Side-chain replacements in a minibinder designed against elongation factor P

The target was elongation factor P of Brucella suis biovar 1, a bacterial translation factor. The binding site comprised several strands and their adjoining loops, with exposed hydrophobic side chains among polar and acidic ones.

Target sequence: MKINGNEIRPGNVIEHEGGLWVAVKTNAVKPGKGGAYNQVELKNLINGTKLNERFRAAETVERVRLEQKDFSFLYEQGEALIFMDTETYEQLELQKDFVGDRAAFLQDGMMVTVELYEEKPIGIRLPDQVTLAITEADPVVKGQTAASSYKPAVLENGIRILVPPFIASGERVIVDTNELTYISRA

Starting binder sequence: MTRKEAFQSAYRAGRREKEAVVEENPDADEAELKAAVRRYAEEAFPEVARELGGESEEVLELIRIGFVAGLTGAVMKYLSRRRRELRRRAAR

Predicted complex (target, then binder):
């Protein structure tokens, strides 16, 4: 979709210089001489690199809407993670490196959202919260509160997180899959 | 039944039907097994939906998706193991 440079707003995704970028901040400038322009801070969707660009107010920019499709996680095979498109039942293979450290939270049958550009996967969103059991944690210390220092614990998927001191081994907890942090008891 | 419960119950039900597909298609390749999974799921769905108590169109759709996912995952895992076993025998 074509838009003008002055129409770029925070949250817009654009194709620019062979990459996909999300606008983080914009600042419209109207100098005393010369044409108006939009000063845009961009973040690359693939590698997170930041770039500051100027767009003439009337120049044409390609705004991109990413396709989002729901998939069900089927299984892991080596470094590959296999998903099924919930509409077409076609399988999609993603590498563990593509998913990153959050791959450890995948569970059989888990519903995820894959973001695509021109039918190519460029991002994946897991559920914001997942319930997992604690396999290792220091013993509970009597009298400690949520304001006390958090202690290290190991989840059943091997991920290390910090939990309140009242959390014991064997408990199930809710974890934020984006921040890799404890939310609450299950 | 909640949406999550409908999907998960159907997923488990689909996983349990692996033998029905693989035993009827003993020499099928990957594409043939995928097609067989889809045919079997379509034929089995009315009974699965009835057994799980799907009442609304929304719940029925989740049951369908969950069943196909569970069956597909089980069948593809079987294929992966079979391929590994054949390679092991060929390397003797």
């Amino acid at each position: 979709m074509k838009i003008n440079g002055n129409e770029i707003r925070p949250g817009n995704v654009i194709e620019h210089e062979g990459g996909l970028w999300v606008a983080v901040k914009t600042n419209a400038v109207k100098p005393g001489k010369g044409g108006a322009y939009n000063q845009v801070e961009l973040k690359n969707l693939i590698n997170g690199t930041k770039l500051n660009e100027r767009f003439r107010a009337a120049e044409t920019v390609e705004r991109v809407r990413l396709e989002q499709k729901d998939f069900s996680f089927l299984y892991e095979q080596g470094e590959a993670l296999i998903f099924m498109d919930t509409e077409t039942y076609e399988q999609l293979e993603l590498q563990k490196d593509f998913v990153g450290d959050r791959a450890a939270f995948l569970q059989d049958g888990m519903m995820v959202t894959v973001e695509l550009y021109e039918e190519k996967p460029i991002g994946i969103r897991l559920p914001d919260q997942v319930t997992l059991a604690i396999t290792e944690a220091d013993p509970v210390v009597k009298g400690q509160t949520a304001a006390s220092s958090y202690k290290p614990a190991v989840l059943e998927n091997g991920i290390r997180i910090l939990v309140p001191p009242f959390i014991a081994s064997g408990e199930r907890v809710i974890v934020d899959t984006n921040e890799l942090t404890y939310i609450s008891r299950a | 039944m909640t949406r999550k419960e409908a999907f998960q119950s159907a997923y488990r039900a689909g996983r349990r039907e692996k033998e029905a597909v693989v035993e009827e298609n003993p020499d099928a390749d990957e594409a043939e097994l995928k097609a067989a999974v889809r045919r079997y799921a379509e034929e089995a769905f009315p009974e699965v939906a009835r057994e799980l108590g799907g009442e609304s169109e929304e719940v029925l759709e989740l049951i369908r998706i969950g069943f196909v996912a569970g069956l597909t995952g089980a069948v593809m895992k079987y294929l992966s193991r079979r391929r590994r076993e054949l390679r092991r025998r060929a390397a003797r």

The 92-residue binder addressed this site mainly through helices 1 and 3. All structures and binding outcomes were computed, and none was measured. Each variant was made from and compared with the reference, the best design up to that point.

After F7L, predicted binding deteriorated sharply. Phe7 in binder helix 1 had rested on target Gly109 and Met111, whereas the leucine variant could not be docked reliably. Leucine may have fitted this surface poorly despite being hydrophobic.

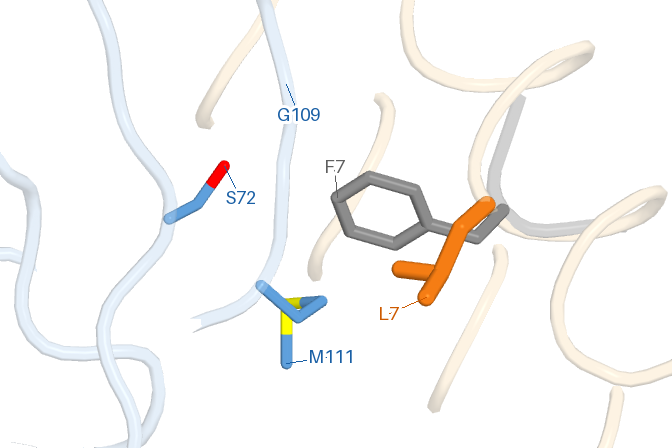
F7L overlaid on the reference pose near Ser72, Gly109 and Met111, with the old side chain gray, the new one orange and target residues blue. These views use one predicted model apiece and draw its polar contacts as dashes; a bond that most other predictions lack is treated as absent in the text.

Following R38F, the binder was predicted to bind more weakly. Arg38 in helix 2 had only grazed target Thr88 and Tyr89, while phenylalanine packed against Tyr89. This closer contact did not explain the decline.

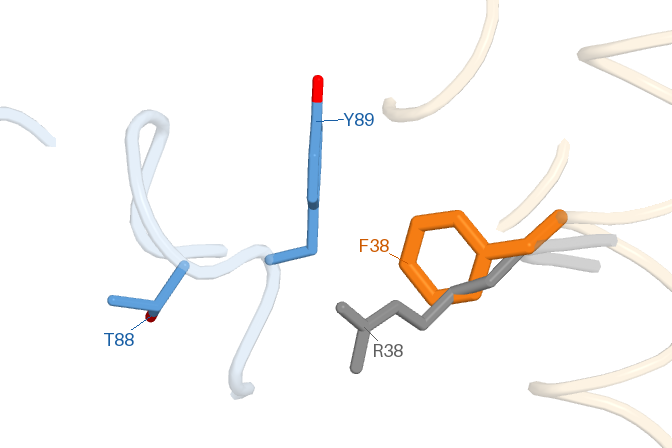
R38F beside target Thr88 and Tyr89.

With F7V/R84N, the binder appeared in the model to bind about as tightly, and the reference was kept. The pose changed, and Val7 met target Leu74 instead of Gly109 and Met111. Binder position 84 in helix 3 had no persistent contact with either side chain. The result therefore did not show that valine could serve in the original arrangement.

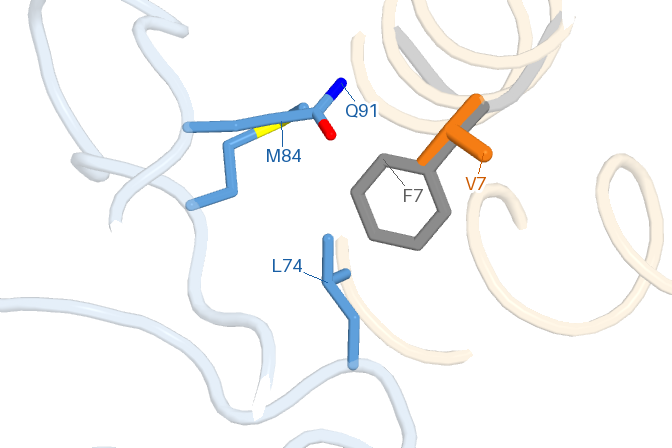
F7V near target Leu74, Met84 and Gln91, with the old binder overlaid on the new pose.

For G73L, predicted affinity was severely compromised. Gly73 in binder helix 3 had lightly touched target Leu74 and Tyr75, and leucine left no dependable pose. A bulky side chain probably could not fit where the helix approached so closely.

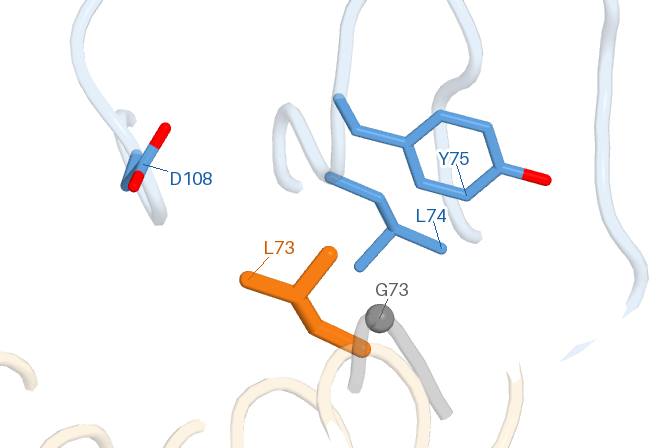
G73L beside target Leu74, Tyr75 and Asp108.

In the calculations, K77Y appeared to compromise binding. Lys77 in helix 3 had packed on target Tyr75 and formed a salt bridge with Asp108. Tyrosine kept only the packing, and binder Thr72 gained a contact with target Met84. Losing the charge pair plausibly outweighed that gain.

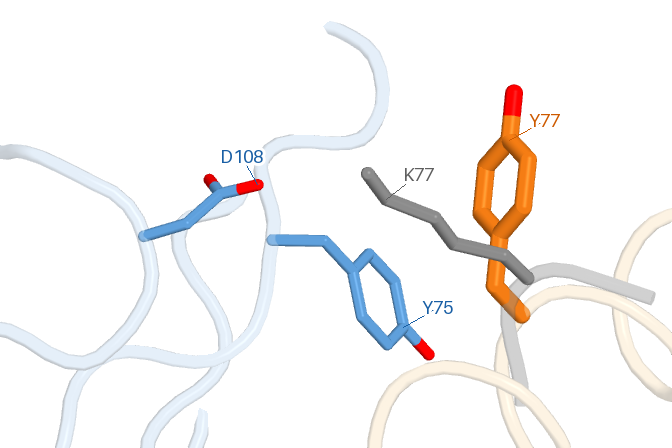
K77Y beside target Tyr75 and Asp108.

With Y11V, the complex was expected to be far less stable. Tyr11 in helix 1 had covered target Asp108 and Gly109, but the valine variant could not be placed with confidence. Its short, branched side chain presumably could not replace a ring against this loop.

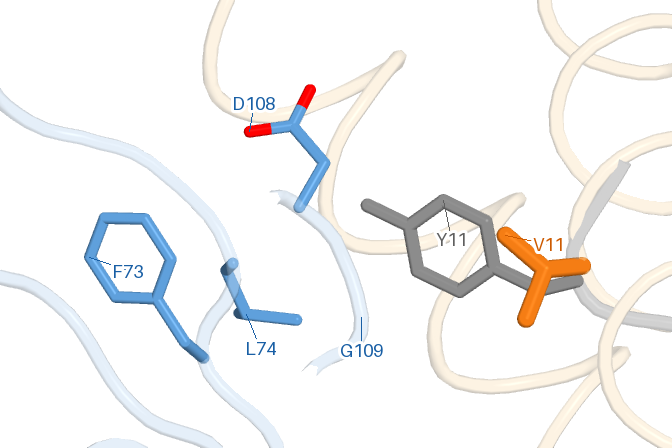
Y11V overlaid on the reference pose near target Phe73, Leu74, Asp108 and Gly109.

After M76Q, predicted binding deteriorated greatly. Met76 in helix 3 had lain against target Tyr75, and no convincing pose emerged with glutamine. As the two side chains are similar in length, the likely cause was a polar amide in a hydrophobic contact.

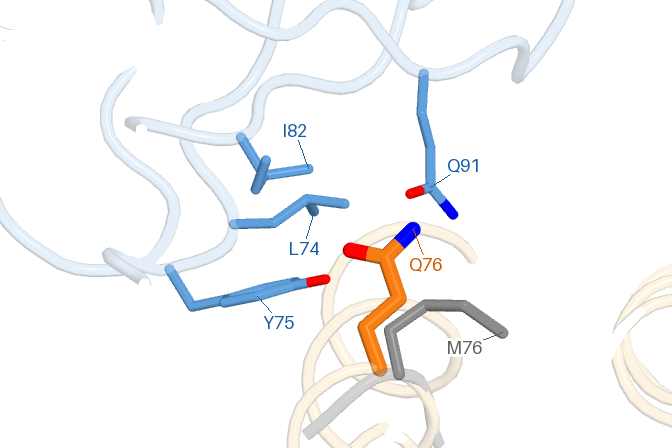
M76Q overlaid on the reference pose near target Leu74, Tyr75, Ile82 and Gln91.

Following R84K, the binder was predicted to bind about as strongly as before. Neither residue engaged the target consistently, which suggested a peripheral position. The replacement was not retained.

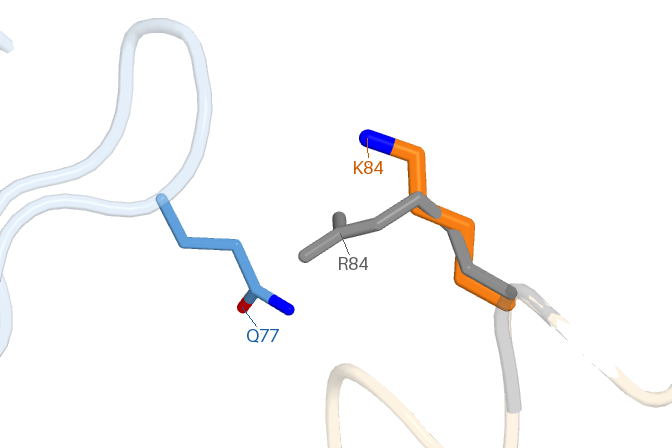
R84K near target Gln77.

With Q8L, the modelled binder appeared to hold the target less tightly. Gln8 in helix 1 had brushed target Gly109, while leucine made no lasting contact. A polar amide may have better suited the exposed backbone of this loop.

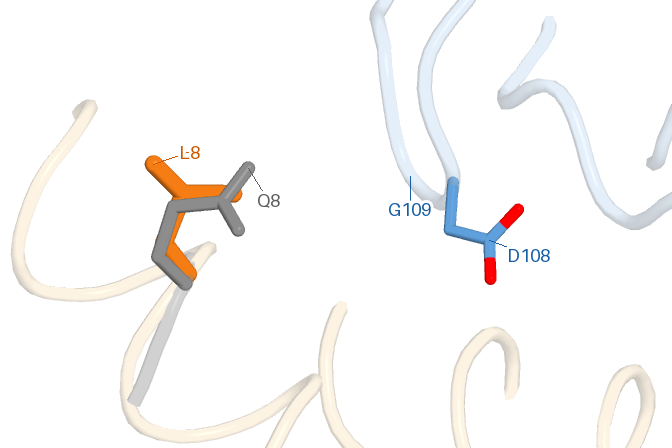
Q8L near target Asp108 and Gly109.

For G73A, predicted affinity improved, and this variant became the reference. Where glycine had skimmed target Leu74 and Tyr75, alanine packed against Leu74. Together with the leucine result, this suggested a gap large enough for a methyl group but little more. Alanine also generally stabilizes helices relative to glycine.

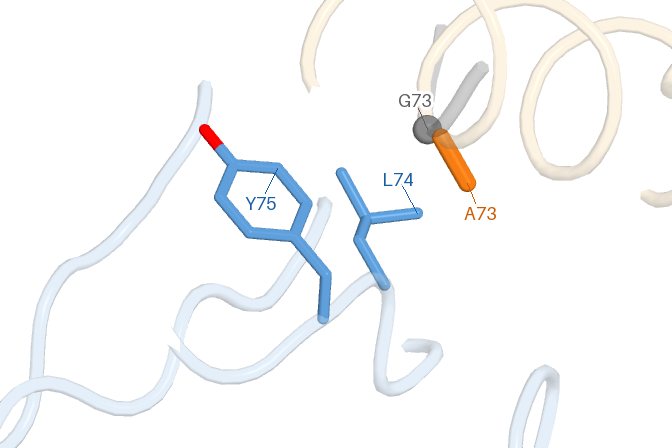
G73A beside target Leu74 and Tyr75.

In the calculations, Y11F appeared to boost binding, and it joined G73A in the reference. Both rings packed on target Asp108 and Gly109, so the contacts did not explain the gain. Removing the hydroxyl may have eased burial of the ring.

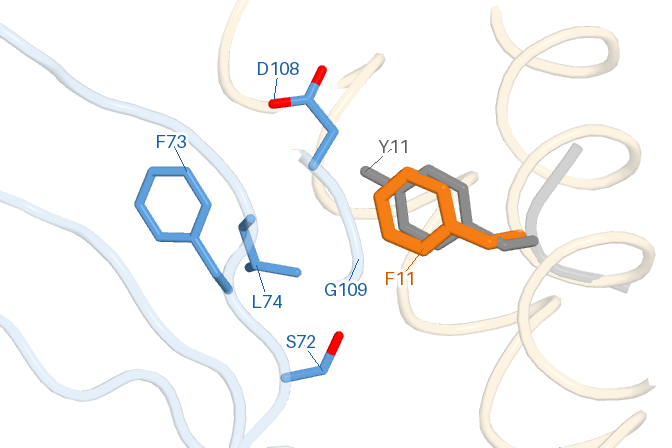
Y11F among target Ser72, Phe73, Leu74, Asp108 and Gly109.

With K4Q/F7M, the complex was expected to be more stable, and both replacements were carried forward. Lys4 in helix 1 had made no regular contact, whereas Gln4 packed on target Met111 and hydrogen-bonded to its backbone. Phe7 had by then rested on target Ser72, Gly109 and Met111, but Met7 only grazed the first two.

Nearby, binder Arg3 gained packing on Met111. Binder Gln8 exchanged a hydrogen bond to the Gly109 backbone for one to target Gln107, and packed on Gly109. Contact thus spread along helix 1, although neither replacement could be credited alone.

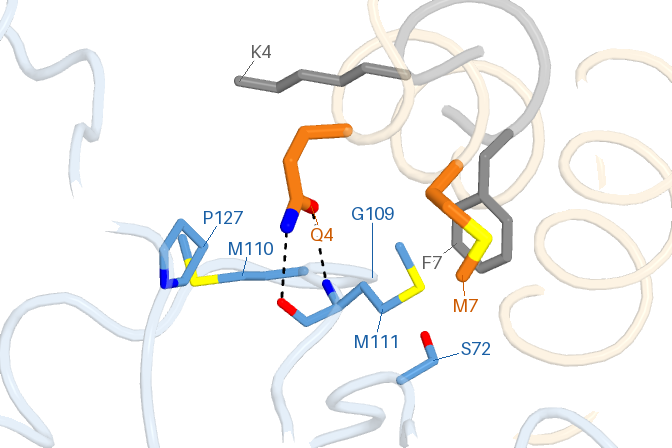
K4Q/F7M near target Ser72, Gly109, Met110, Met111 and Pro127.

After M7F/L62Y, predicted binding deteriorated. Phe7 regained packing on target Gly109 and Met111, but Tyr62 in helix 3 lost the contact that leucine had made with Met111. Binder Arg3 and Gln4 also lost their hold on that residue. Either replacement could have disrupted this cluster.

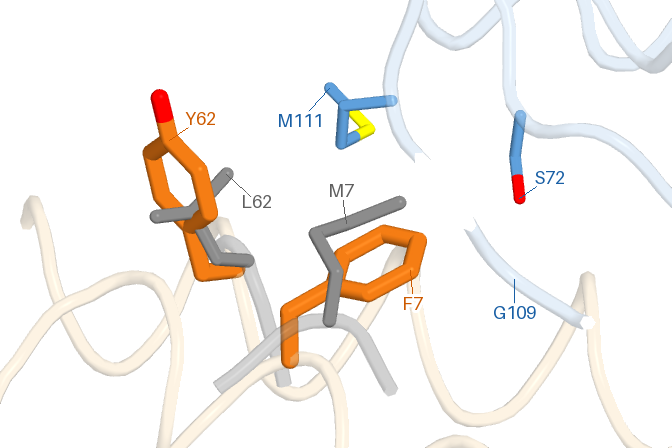
M7F/L62Y near target Ser72, Gly109 and Met111.

Following F11Y/I65P, the binder was predicted to bind about as strongly, and neither replacement was kept. Tyr11 preserved the packing of Phe11 on target Leu74, Asp108 and Gly109 and added a hydrogen bond to the Leu74 backbone. Pro65 in helix 3 contacted target Thr86 as isoleucine had, while binder Arg3 lost Met111. Opposing effects could have cancelled, so proline was not shown to be harmless.

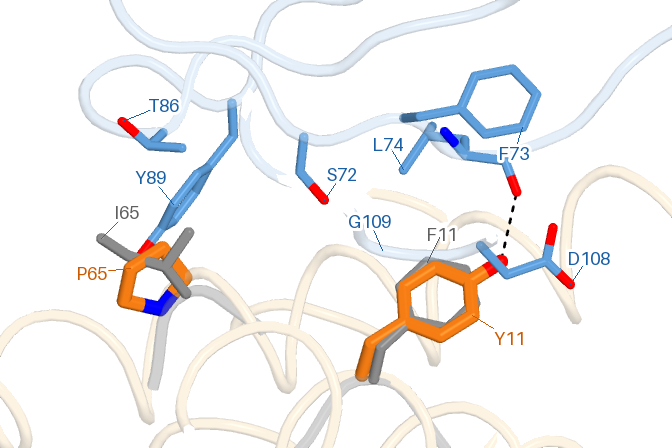
F11Y/I65P with target Ser72, Phe73, Leu74, Thr86, Tyr89, Asp108 and Gly109.

With F11H, the binder appeared in the model to bind less tightly. Histidine retained contact with target Asp108 and Gly109 but not Leu74, and binder Leu62 lost its packing on target Met111. The smaller, more polar ring probably covered the hydrophobic part of the site less well.

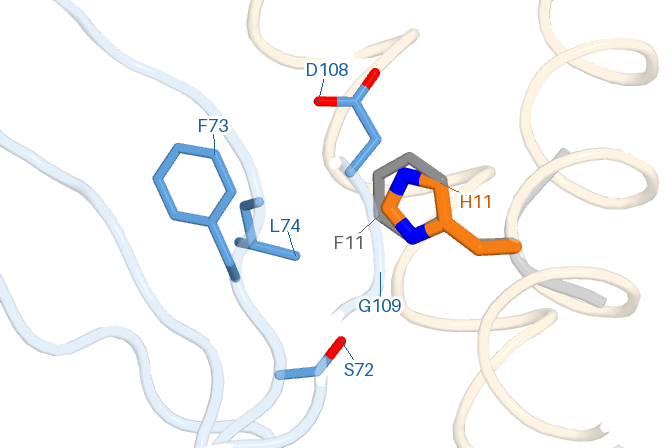
F11H among target Ser72, Phe73, Leu74, Asp108 and Gly109.

For K34R, predicted affinity was essentially unaltered, and the reference stood. Lys34 in helix 2 had scarcely reached target Gln91, whereas arginine packed against it and formed a hydrogen bond. Such a bond may have offered little advantage over bonding to water.

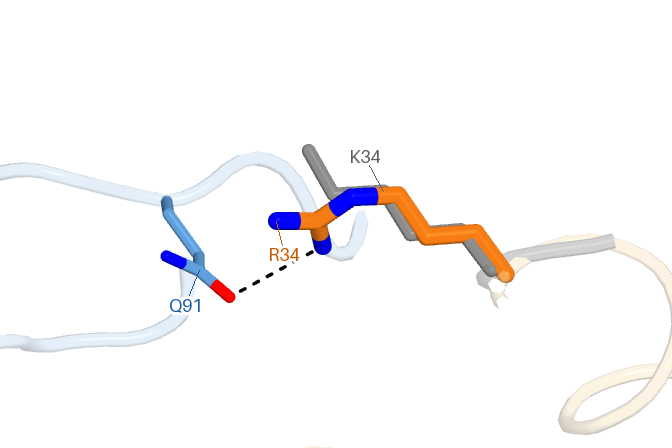
K34R beside target Gln91.

In the calculations, Q4V appeared neutral, and it was not adopted. Valine lost both the packing and the backbone hydrogen bond at target Met111. Binder Arg3 also lost Met111, and Gln8 lost its packing on target Gly109 and a hydrogen bond to the Asp108 backbone. These contacts seemed dispensable, which cautioned against attributing the K4Q/F7M gain to the Gln4 hydrogen bond.

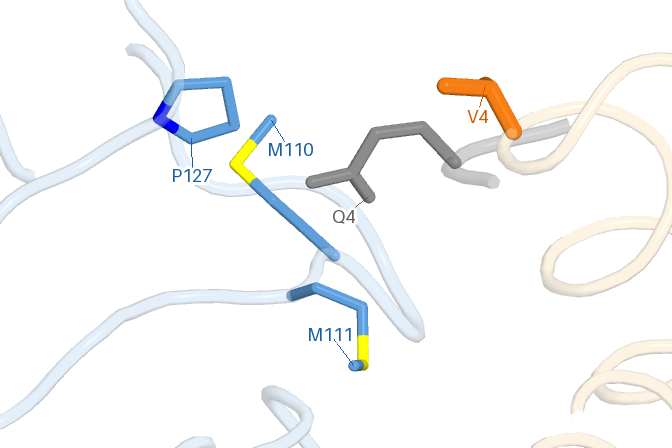
Q4V near target Met110, Met111 and Pro127.

With R38I/A69W, the complex was expected to be much less stable. Arg38 had by then packed on target Tyr89, and Ala69 in helix 3 on target Met84, but the variant yielded no reliable pose. Crowding by tryptophan was a plausible cause, although the loss of arginine could also have contributed.

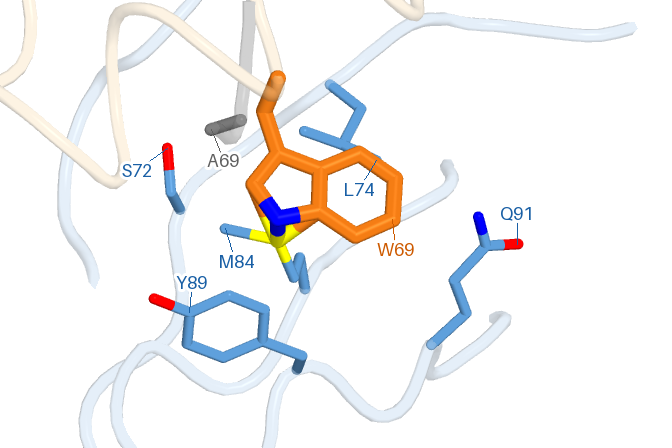
A69W among target Ser72, Leu74, Met84, Tyr89 and Gln91.

The best design overall carried K4Q/F7M/Y11F/G73A. It had a confidently modelled interface and was predicted to bind far better than the starting binder.

Final binder sequence: MTRQEAMQSAFRAGRREKEAVVEENPDADEAELKAAVRRYAEEAFPEVARELGGESEEVLELIRIGFVAGLTAAVMKYLSRRRRELRRRAAR

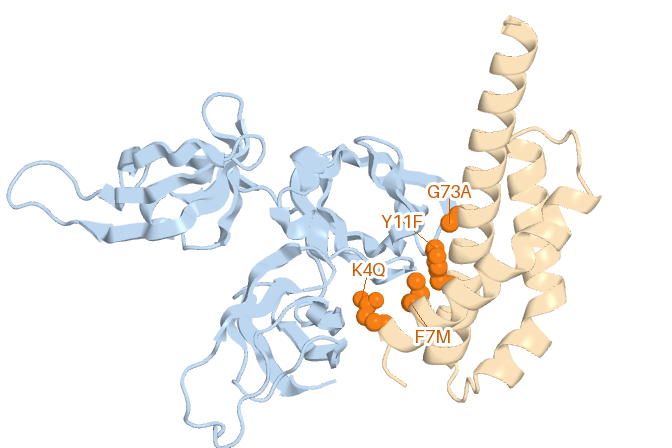
The final complex, with the target pale blue, the binder pale orange and side chains that differ from the start as orange spheres.

Overall, the predictions favored close hydrophobic packing by helix 3, with binder Ala73 against target Leu74, Met76 against Tyr75, and Val68 and Ala69 against Met84. Lysine was preferred to tyrosine at binder position 77, although its salt bridge was absent from the final model. In helix 1, they favored a large aromatic ring at position 11, preferably phenylalanine, over target Leu74, Asp108 and Gly109. Glutamine suited position 8 beside that loop, and Met7 was favored in combination with Gln4, which valine could replace. Binder Arg15 paired with target Asp108 in both the starting and final models, but was never varied.

The predictions argued against bulk at binder position 73 and possibly 69, a polar amide at 76, valine or histidine at 11, leucine at 7 or 8, and phenylalanine at 38. Additional contacts from helix 2 brought no computed benefit.